Q: The target is a DNA-binding response regulator from Bacteroidota, possibly just one domain of it.

Target sequence: MKCLIVDDDPLICDLLFFFCEKIQEITSVTKTESGFEAVNLISETNYDIIFLDFNLPDITGKELLNIISQSTAVVMVTSHKEFALDSYNYNQIVDYLVKPIDFSLFFRGFQKAKSFNENNKQTSSAKIFIKDSNKFVHIDLTEVHFFKSEGNYISVVFENKKILTLMSMKDLELKLPQQFQRVHRSYIINLNAIDVIDSNSIKIGQNEIPISQSYEKVLHQKIHFLN

Starting minibinder: GLLERMLEILEELSELDLDIDEEFVINAFMRYVRDSMRRERRGEIDYERIIRIAETIIEYLEFYIEKRGENDPDFIRLLRRLERELEEFERER

This is the structural model for those sequences.
């Protein structure tokens, strides 16, 4: 991830830079004390995360927000405990950090920015290619009901069809977006496709899928129960 | 000068029983103040910037004293020392 830090206090810029160095996923960090310089940097590079001081002396944070790509997560940094309600109109503002900033506040803001980036990546990667024998087949992950291990192959199961691909469950679990959850050594399901949950099984259409004991807690943490 | 005094204070703070957030911030500040001392020797840092560094460090020390919820005599002593050093620095200019 590429990170930009915009704050007119040079010590805060360096502090946030130091915190960014502790994060393996942040591969590039640029810092600036000038809002006008930030305009130029934003124009030249599509950043994944911007830490943006609300109180810049040369340009308003609102003016900067208007030029920042909608795909960029913005973490606002402010000296005031009160913030303007107008800032709620920007979906890309993922967190507000009140100075003084420590590592715990920084990390909270980073995690929210990471989640924002992952949701955008899920949307853009809803259609992926999988290998089916000698060819690559383009599939829509939102239409997949579940994945099942069948010996050396993974069965990709849709409502009315299935596709076989050569892949391990471990590798698949690492590559799938968050709406997919492993529930058994042989099954990864689409949480959005669940029709019924019983104590030891899940129904998706005409399929009954077992839940192993080791996955019960993780599954229950991810499902939103009304009651 | 003031940067050297700030570094001495931060080094004393770093020897205290700090939590992980305090440790990360104090270490970052020490790195920045050391770099600023090098810039001062080359005439590349001005009076106003040195004051802002001191003011930001004071703000963090005040925050840490409040967060700890007790009178930590070492933090309070070091905060007051920094406040005095800043006042003297401003008076000399």
């Amino acid at each position: 991830m590429k990170c930009l830090i915009v704050d007119d206090d040079p010590l805060i810029c360096d502090l946030l830079f130091f915190f960014c160095e502790k994060i393996q996923e942040i591969t590039s960090v640029t810092k600036t004390e000038s809002g006008f310089e930030a305009v130029n940097l934003i124009s030249e590079t599509n950043y994944d995360i911007i830490f943006l001081d609300f109180n810049l002396p040369d340009i308003t944070g609102k003016e900067l927000l208007n030029i920042i790509s909608q795909s960029t997560a913005v973490v606002m940094v402010t000296s005031h405990k009160e913030f303007a309600l107008d800032s709620y109109n920007y979906n890309q503002i993922v967190d507000y950090l009140v100075k003084p900033i420590d590592f715990s506040l920084f990390f909270r803001g980073f995690q929210k920015a990471k989640s924002f980036n992952e949701n955008n990546k899920q949307t853009s990667s809803a259609k992926i290619f999988i290998k089916d024998s000698n060819k690559f087949v383009h599939i829509d992950l939102t239409e997949v009901h579940f994945f099942k291990s069948e010996g050396n192959y993974i069965s990709v199961v849709f409502e009315n069809k299935k596709i076989l691909t050569l892949m391990s469950m471990k590798d698949l679990e690492l590559k799938l977006p968050q709406q997919f959850q492993r529930v058994h050594r042989s099954y990864i399901i689409n949480l959005n496709a669940i029709d019924v949950i019983d104590s030891n099984s899940i129904k998706i259409g005409q399929n009954e899928i077992p839940i192993s004991q080791s996955y019960e807690k993780v599954l229950h943490q991810k499902i939103h129960f009304l009651n | 000068g003031l940067l050297e005094r700030m570094l001495e204070i931060l080094e004393e703070l770093s020897e205290l029983d700090l939590d992980i957030d305090e440790e990360f911030v104090i270490n970052a500040f020490m790195r920045y103040v050391r770099d600023s001392m090098r810039r001062e020797r080359r005439g590349e840092i001005d009076y106003e910037r040195i004051i802002r560094i001191a003011e930001t460090i004071i703000e963090y020390l005040e925050f840490y004293i409040e967060k700890r919820g007790e009178n930590d005599p070492d933090f309070i002593r070091l905060l007051r020392r920094l406040e005095r050093e800043l006042e003297e620095f401003e008076r000399e200019r």

Every structure and binding effect here is computed, not measured. What does R52M/E88R do?

A: It is predicted to bind more tightly and becomes the baseline. In binder helix 3, R52 has a salt bridge and backbone hydrogen bond with target D8, whereas M52 packs against target P10. Position 88 makes no steady contact either way. Nonpolar packing may be worth more here than the charge pair, though neither substitution is tested alone.

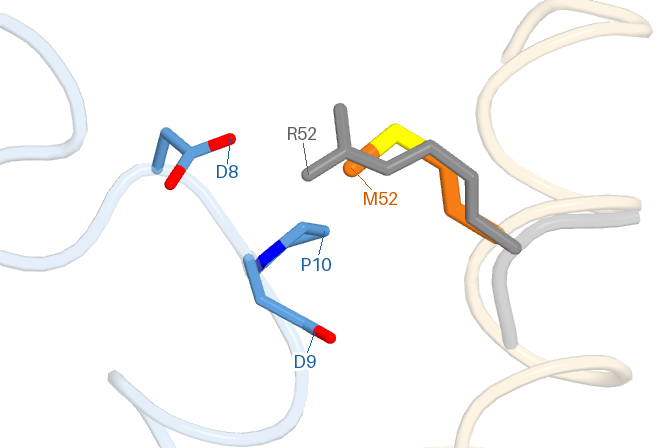
R52M beside target D8, D9 and P10, with the old side chain gray, the new one orange and target residues blue. Only one of the repeated predictions is pictured each time, with dashes for its possible hydrogen bonds; the discussion ignores those that don't recur across predictions.

Q: What about I20E/I57F/E59D?

A: Predicted affinity falls sharply. In binder helix 2, E20 gains contacts with target F18 and K22, while F57 settles against target L11. However, the shorter D59 loses a slight contact with target P100, and the binder shifts, breaking its D21 contacts with target D102 and S104. Those losses may outweigh the gains.

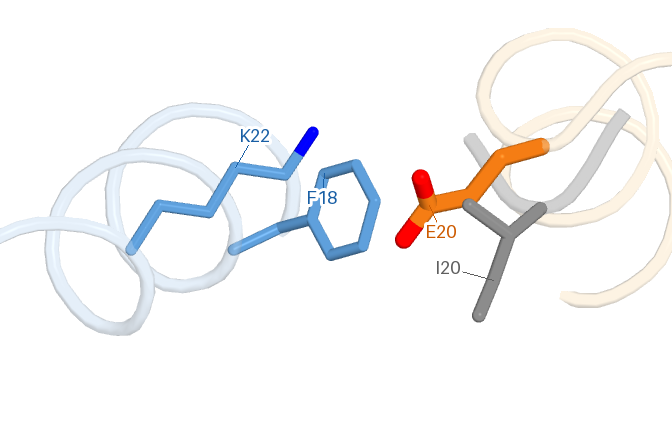
I20E near target F18 and K22, with the old binder overlaid on the new pose.

Q: And D21W/M52D/T56I?

A: This variant ranks far worse, with no reliable binding pose. Tryptophan cannot reproduce the side-chain hydrogen bonding of binder D21 with target S104, and isoleucine lacks the hydroxyl that T56 offers target D9. D52 could also be repelled by target D8 and D9.

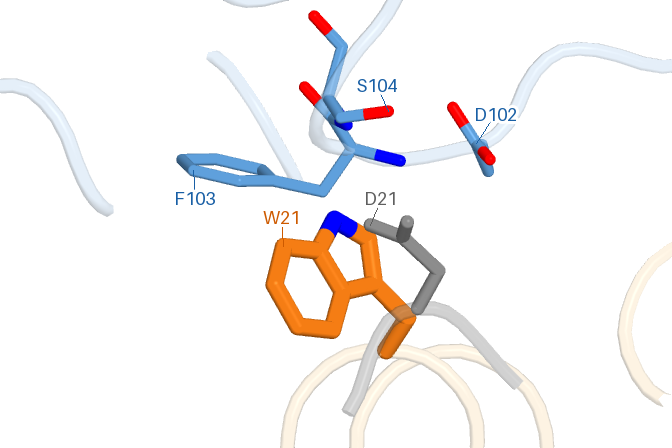
D21W with target D102, F103 and S104.

Q: How does F29K/M52R/I53F fare?

A: It is far inferior by the score, and its placement is uncertain. Binder F29 lies against target L11 and L15, a greasy surface that probably suits lysine poorly. F53 adds bulk near target L11, and restoring R52 does not rescue the combination.

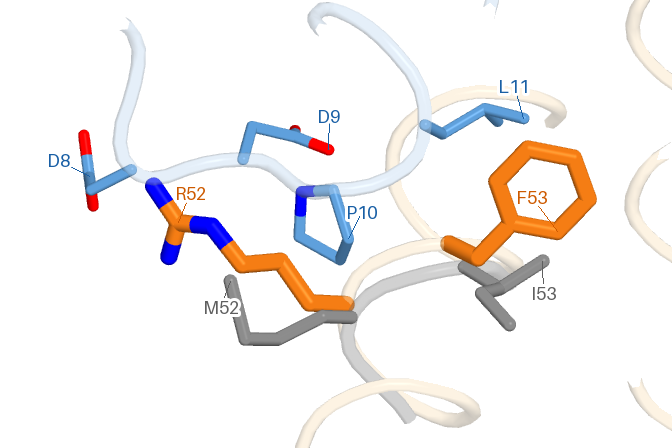
M52R and I53F near target D8, D9, P10 and L11, overlaid on the earlier pose.

Q: What happens with D21G/A28W/Y60L?

A: Predicted binding is much weaker, and no convincing pose emerges. In the baseline, binder Y60 covers target I12, L15, P100 and I101 and hydrogen-bonds to the I101 backbone. Leucine lacks both its reach and its hydroxyl. Glycine strips away the side chain at 21, while W28 may crowd target F18.

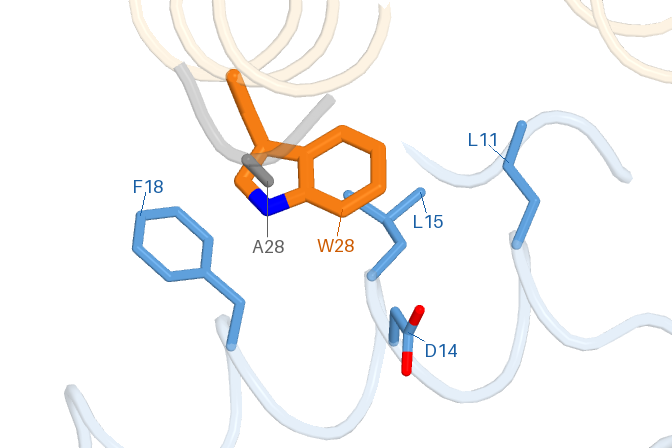
A28W among target L11, D14, L15 and F18.

Q: What about I20E/Y60N?

A: It ranks far worse, without a dependable pose. Binder I20 has no steady contact to lose, so suspicion falls on N60, which is probably too small and polar for the hydrophobic patch that tyrosine covers.

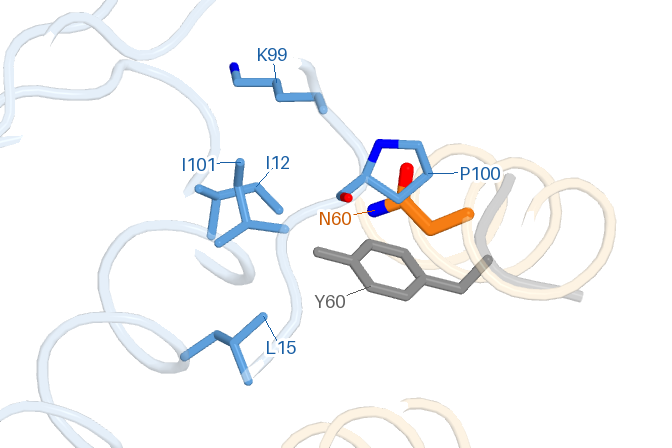
Y60N near target I12, L15, P100 and I101, overlaid on the earlier pose.

Q: And I57E/F63H?

A: Predicted affinity drops steeply, leaving the pose unresolved. Binder I57 only grazes target L11, but a charge there might disturb the binder's own helix packing. H63 also offers target P100 a more polar partner than phenylalanine.

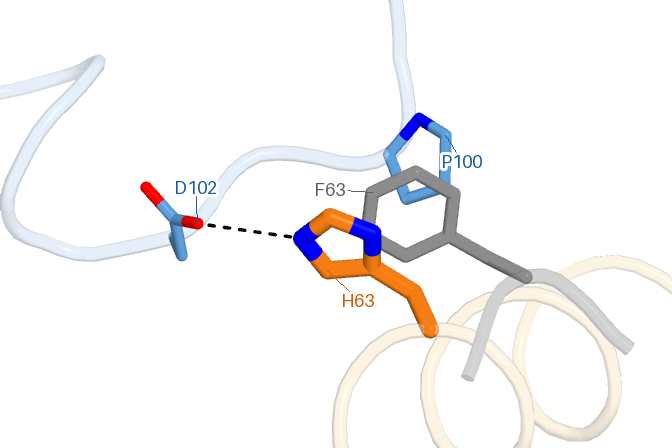
F63H beside target P100 and D102.

Q: What does D21N/F29Y/R31G do?

A: It is predicted to bind more weakly. Binder N21 trades hydrogen bonds with target S104 for one to the target F103 backbone. Y29 loses the packing on target L11 and L15, and G31 gives up salt bridges to target D14 and E21 along with contact at F18. New contacts from binder Y64 to target I101 and D102 apparently cannot compensate.

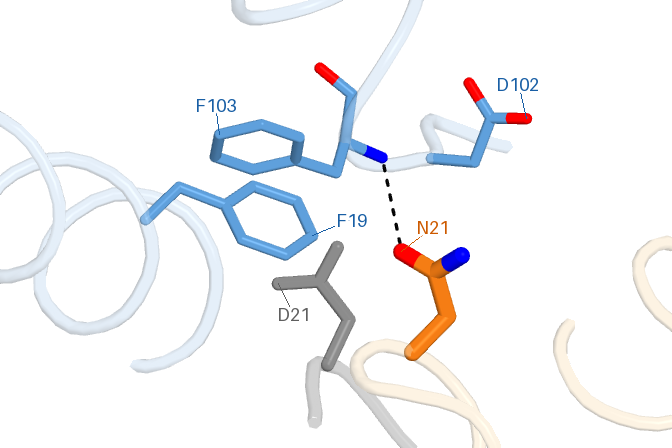
D21N near target F19, D102 and F103, with the old binder overlaid on the new pose.

Q: How about I20E/D21T/D72V?

A: Predicted affinity rises, making this the baseline. Binder E20, replacing an uninvolved isoleucine, lies against target F18 and forms a salt bridge with K22. T21 leaves target D102 and S104 for F19, and V72 makes no steady contact. The pose shifts, bringing binder F24 from target F103 onto D14 and F18. Since I20E also appears in poorer variants, relieving the repulsion between binder D21 and target D102 may be part of the gain.

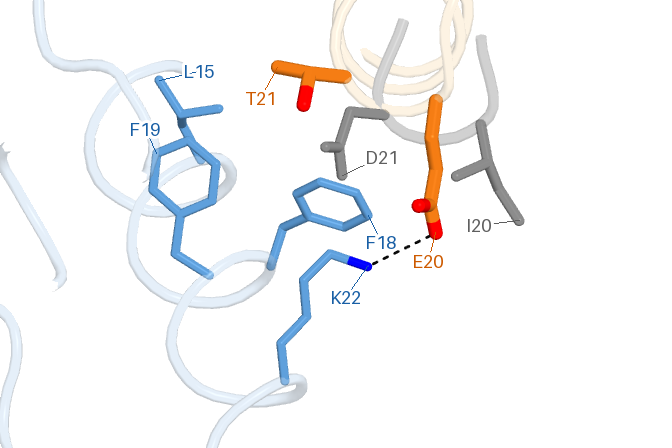
D21T and I20E near target L15, F18, F19 and K22, with the old binder overlaid on the new pose.

Q: What follows from T21D/Y64F/F75M?

A: The variant is inferior by the score. Binder D21 regains a hydrogen bond to target S104 but again faces the negative D102. The pose moves, and binder E20 loses target F18 and K22. F64, lacking the hydroxyl, gives up the bond to the target I101 backbone and contact with D102. Position 75 stays out of the interface.

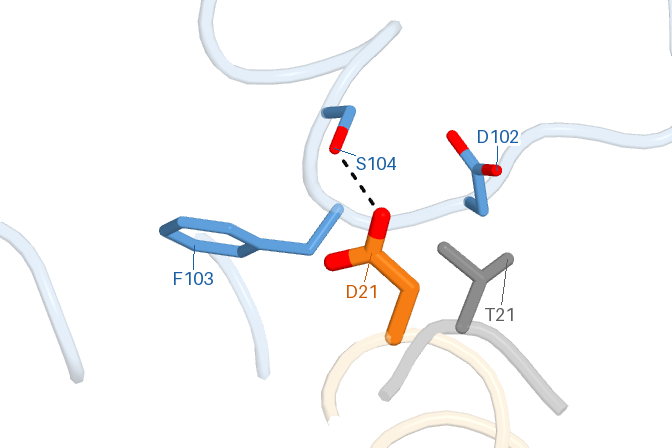
T21D near target D102, F103 and S104, with the old binder overlaid on the new pose.

Q: And Y32V/I57V/Y60R?

A: It ranks far worse, with no trustworthy pose. Binder Y32 packs against target P10 and L11 and hydrogen-bonds to D14 and the P10 backbone, a role valine is unlikely to fill. R60 brings charge to the hydrophobic patch around target I12 and L15, and V57 trims a marginal contact.

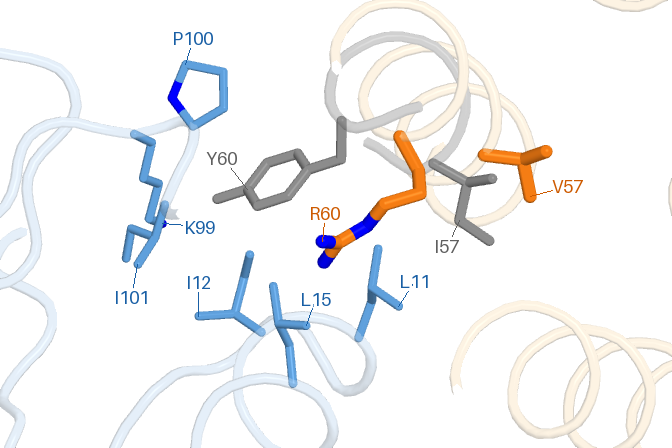
Y60R and I57V near target L11, I12, L15 and P100, overlaid on the earlier pose.

Q: What about F24K/R49L?

A: Binding is predicted to be much weaker, and the placement becomes uncertain. Lysine replaces the binder ring that rests on target D14, L15 and F18. Leucine cannot keep the salt bridge from binder R49 to target E33. Either loss could matter.

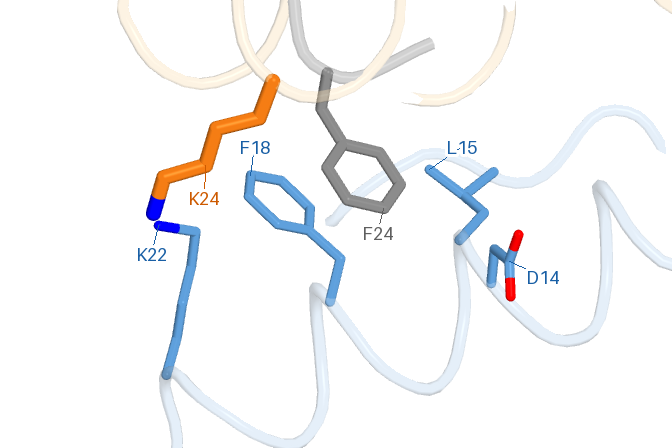
F24K near target D14, L15, F18 and K22, overlaid on the earlier pose.

Q: How does E20L/I57K/K67W compare?

A: Predicted affinity falls a long way, with no settled pose. The charges behind the salt bridges from binder E20 to target K22 and binder K67 to target D102 both disappear. K57 also puts a charge near target L11.

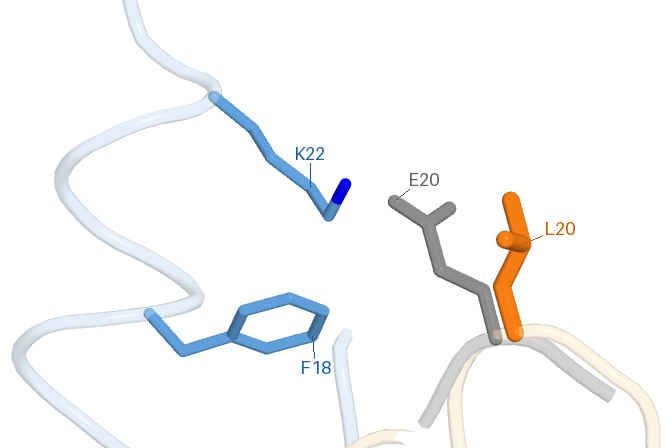
E20L near target F18 and K22, overlaid on the earlier pose.

Q: What does L2N/I57F/F63L do?

A: It is superior by the score and is carried forward as the baseline. Binder position 2 makes no steady contact, and F57 only brushes target L11, as isoleucine does. L63 keeps target P100 but lets go of D102, and binder Y32 loses its bond to the target P10 backbone. These contacts do not explain the gain.

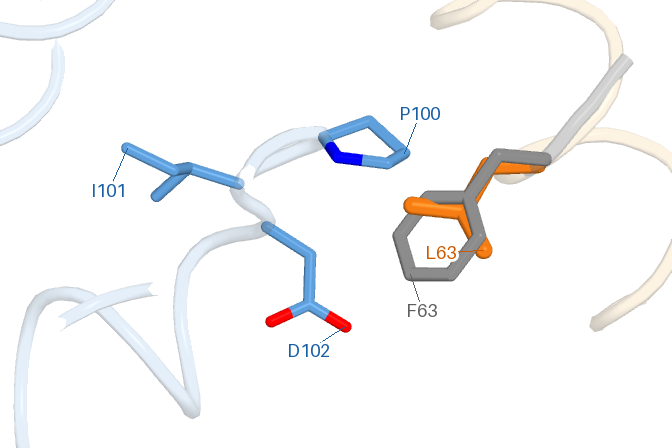
F63L beside target P100, I101 and D102.

Q: And E20N/F57Y/E59Q?

A: This ranks far worse and yields no reliable pose, despite modest chemical changes. Neutral N20 cannot form the salt bridge to target K22. Y57 adds a hydroxyl near target L11, and Q59 neutralizes a binder residue lying against target P100. The culprit remains unclear.

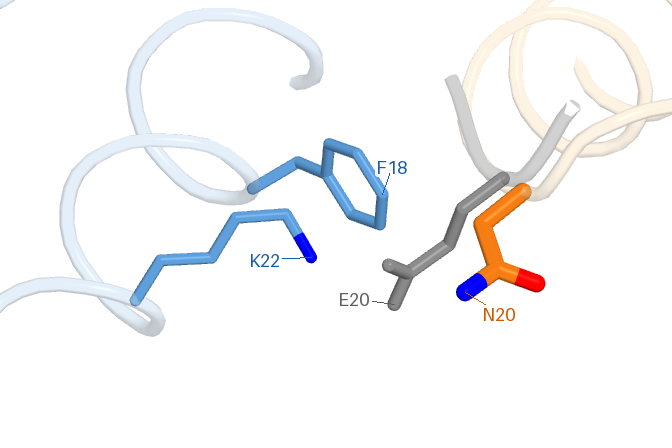
E20N with target F18 and K22.

Q: What about A28M/M52Q?

A: It is predicted to bind far more weakly. Binder M28 reaches target L11 and D14, where alanine hardly makes contact, but Q52 loses methionine's packing against target D9. Binder R49 leaves target P10 and pairs with D8. The added contacts bring no net benefit, perhaps because the bulk at 28 fits poorly.

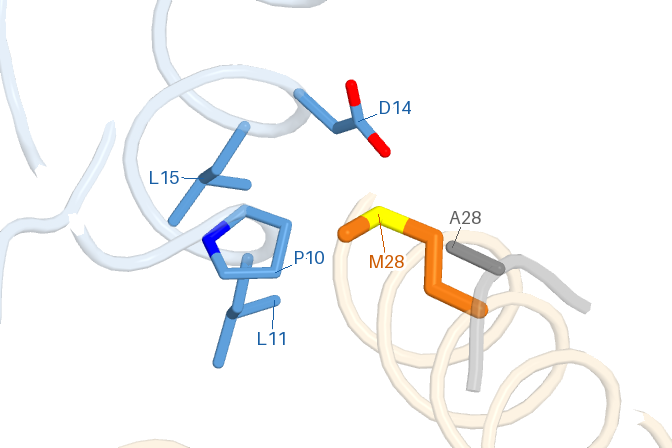
A28M among target P10, L11, D14 and L15.

Q: How does E20K/F24D/E59S fare?

A: Predicted affinity plunges, and the pose is undetermined. Binder K20 would face the positive target K22, while D24 replaces aromatic packing with a negative charge near target D14. Both invite repulsion, and S59 may be too short to reach target P100.

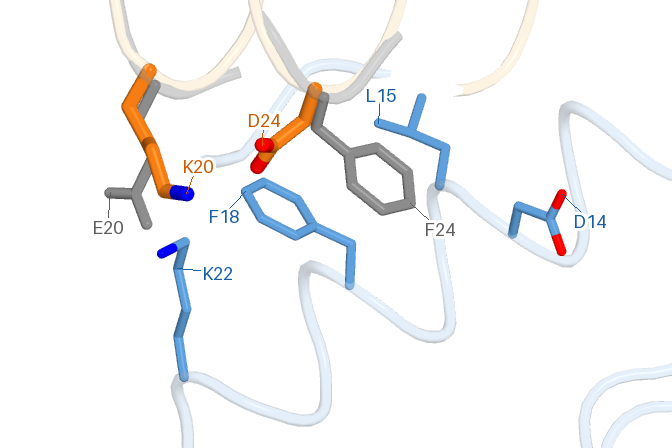
F24D and E20K near target D14, L15, F18 and K22, overlaid on the earlier pose.

Q: And M52Q/L63F/K67Y?

A: It ranks worse. Binder F63 adds contact with target D102, but Y67 only skims that residue, losing lysine's salt bridge. Q52 again loses target D9, and binder R49 turns from target P10 and E33 to D8. Binder Y32 also loses its hydrogen bond to target D14. Together these losses plausibly explain the decline.

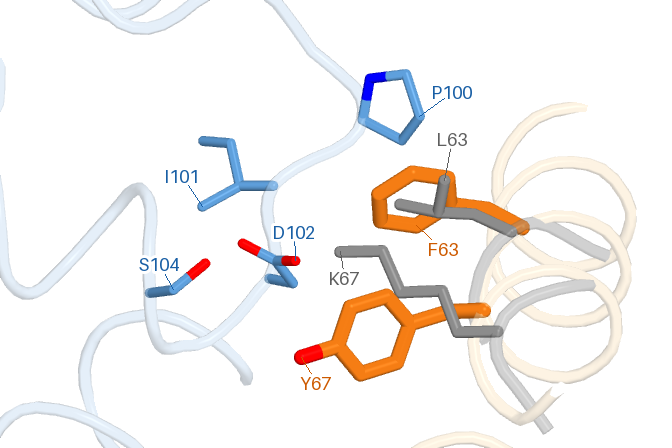
L63F and K67Y near target P100, I101, D102 and S104.

Q: Which design is best overall?

A: The one carrying L2N/I20E/D21T/R52M/I57F/F63L/D72V/E88R. It ranks far better than the start, and its interface is predicted with confidence.

Final sequence: GNLERMLEILEELSELDLDETEEFVINAFMRYVRDSMRRERRGEIDYERIIMIAETFIEYLELYIEKRGENVPDFIRLLRRLERELERFERER

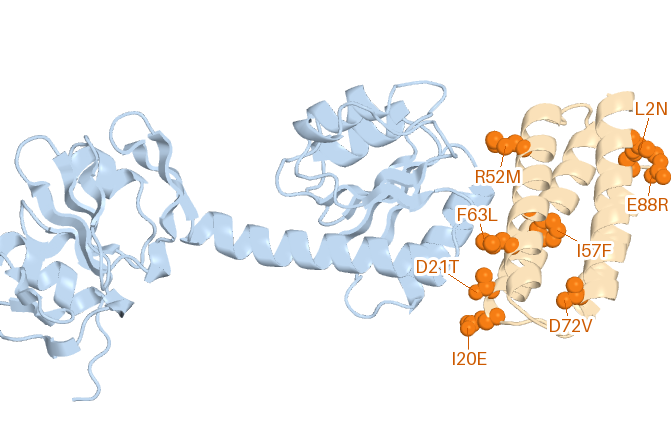
The final complex, with the target pale blue, the binder pale orange and side chains that differ from the start as orange spheres.

Q: What does this target want from a binder?

A: The predictions favor a hydrophobic center on binder helices 2 and 3, although substitutions always come in groups, so individual roles are inferred. Aromatic binder residues carry much of it: F24 on target L15 and F18, Y32 on P10, and Y60 across I12, L15, P100 and I101. Binder T21 adds a small neutral contact with target F19, M52 packs against D9, I53 against P10 and L11, and L63 against P100.

Hydroxyls supply hydrogen bonds, from binder Y32 to target D14, T56 to D9, and Y60 and Y64 to the I101 backbone. Around them, the predictions favor complementary charges: binder E20 with target K22, R31 with D14, R49 with E33, and K67 with D102.

They disfavor variants that remove these rings or charge pairs, put charge at binder positions 24, 29, 57 or 60, enlarge A28, or set like charges together, as with binder D21 beside target D102.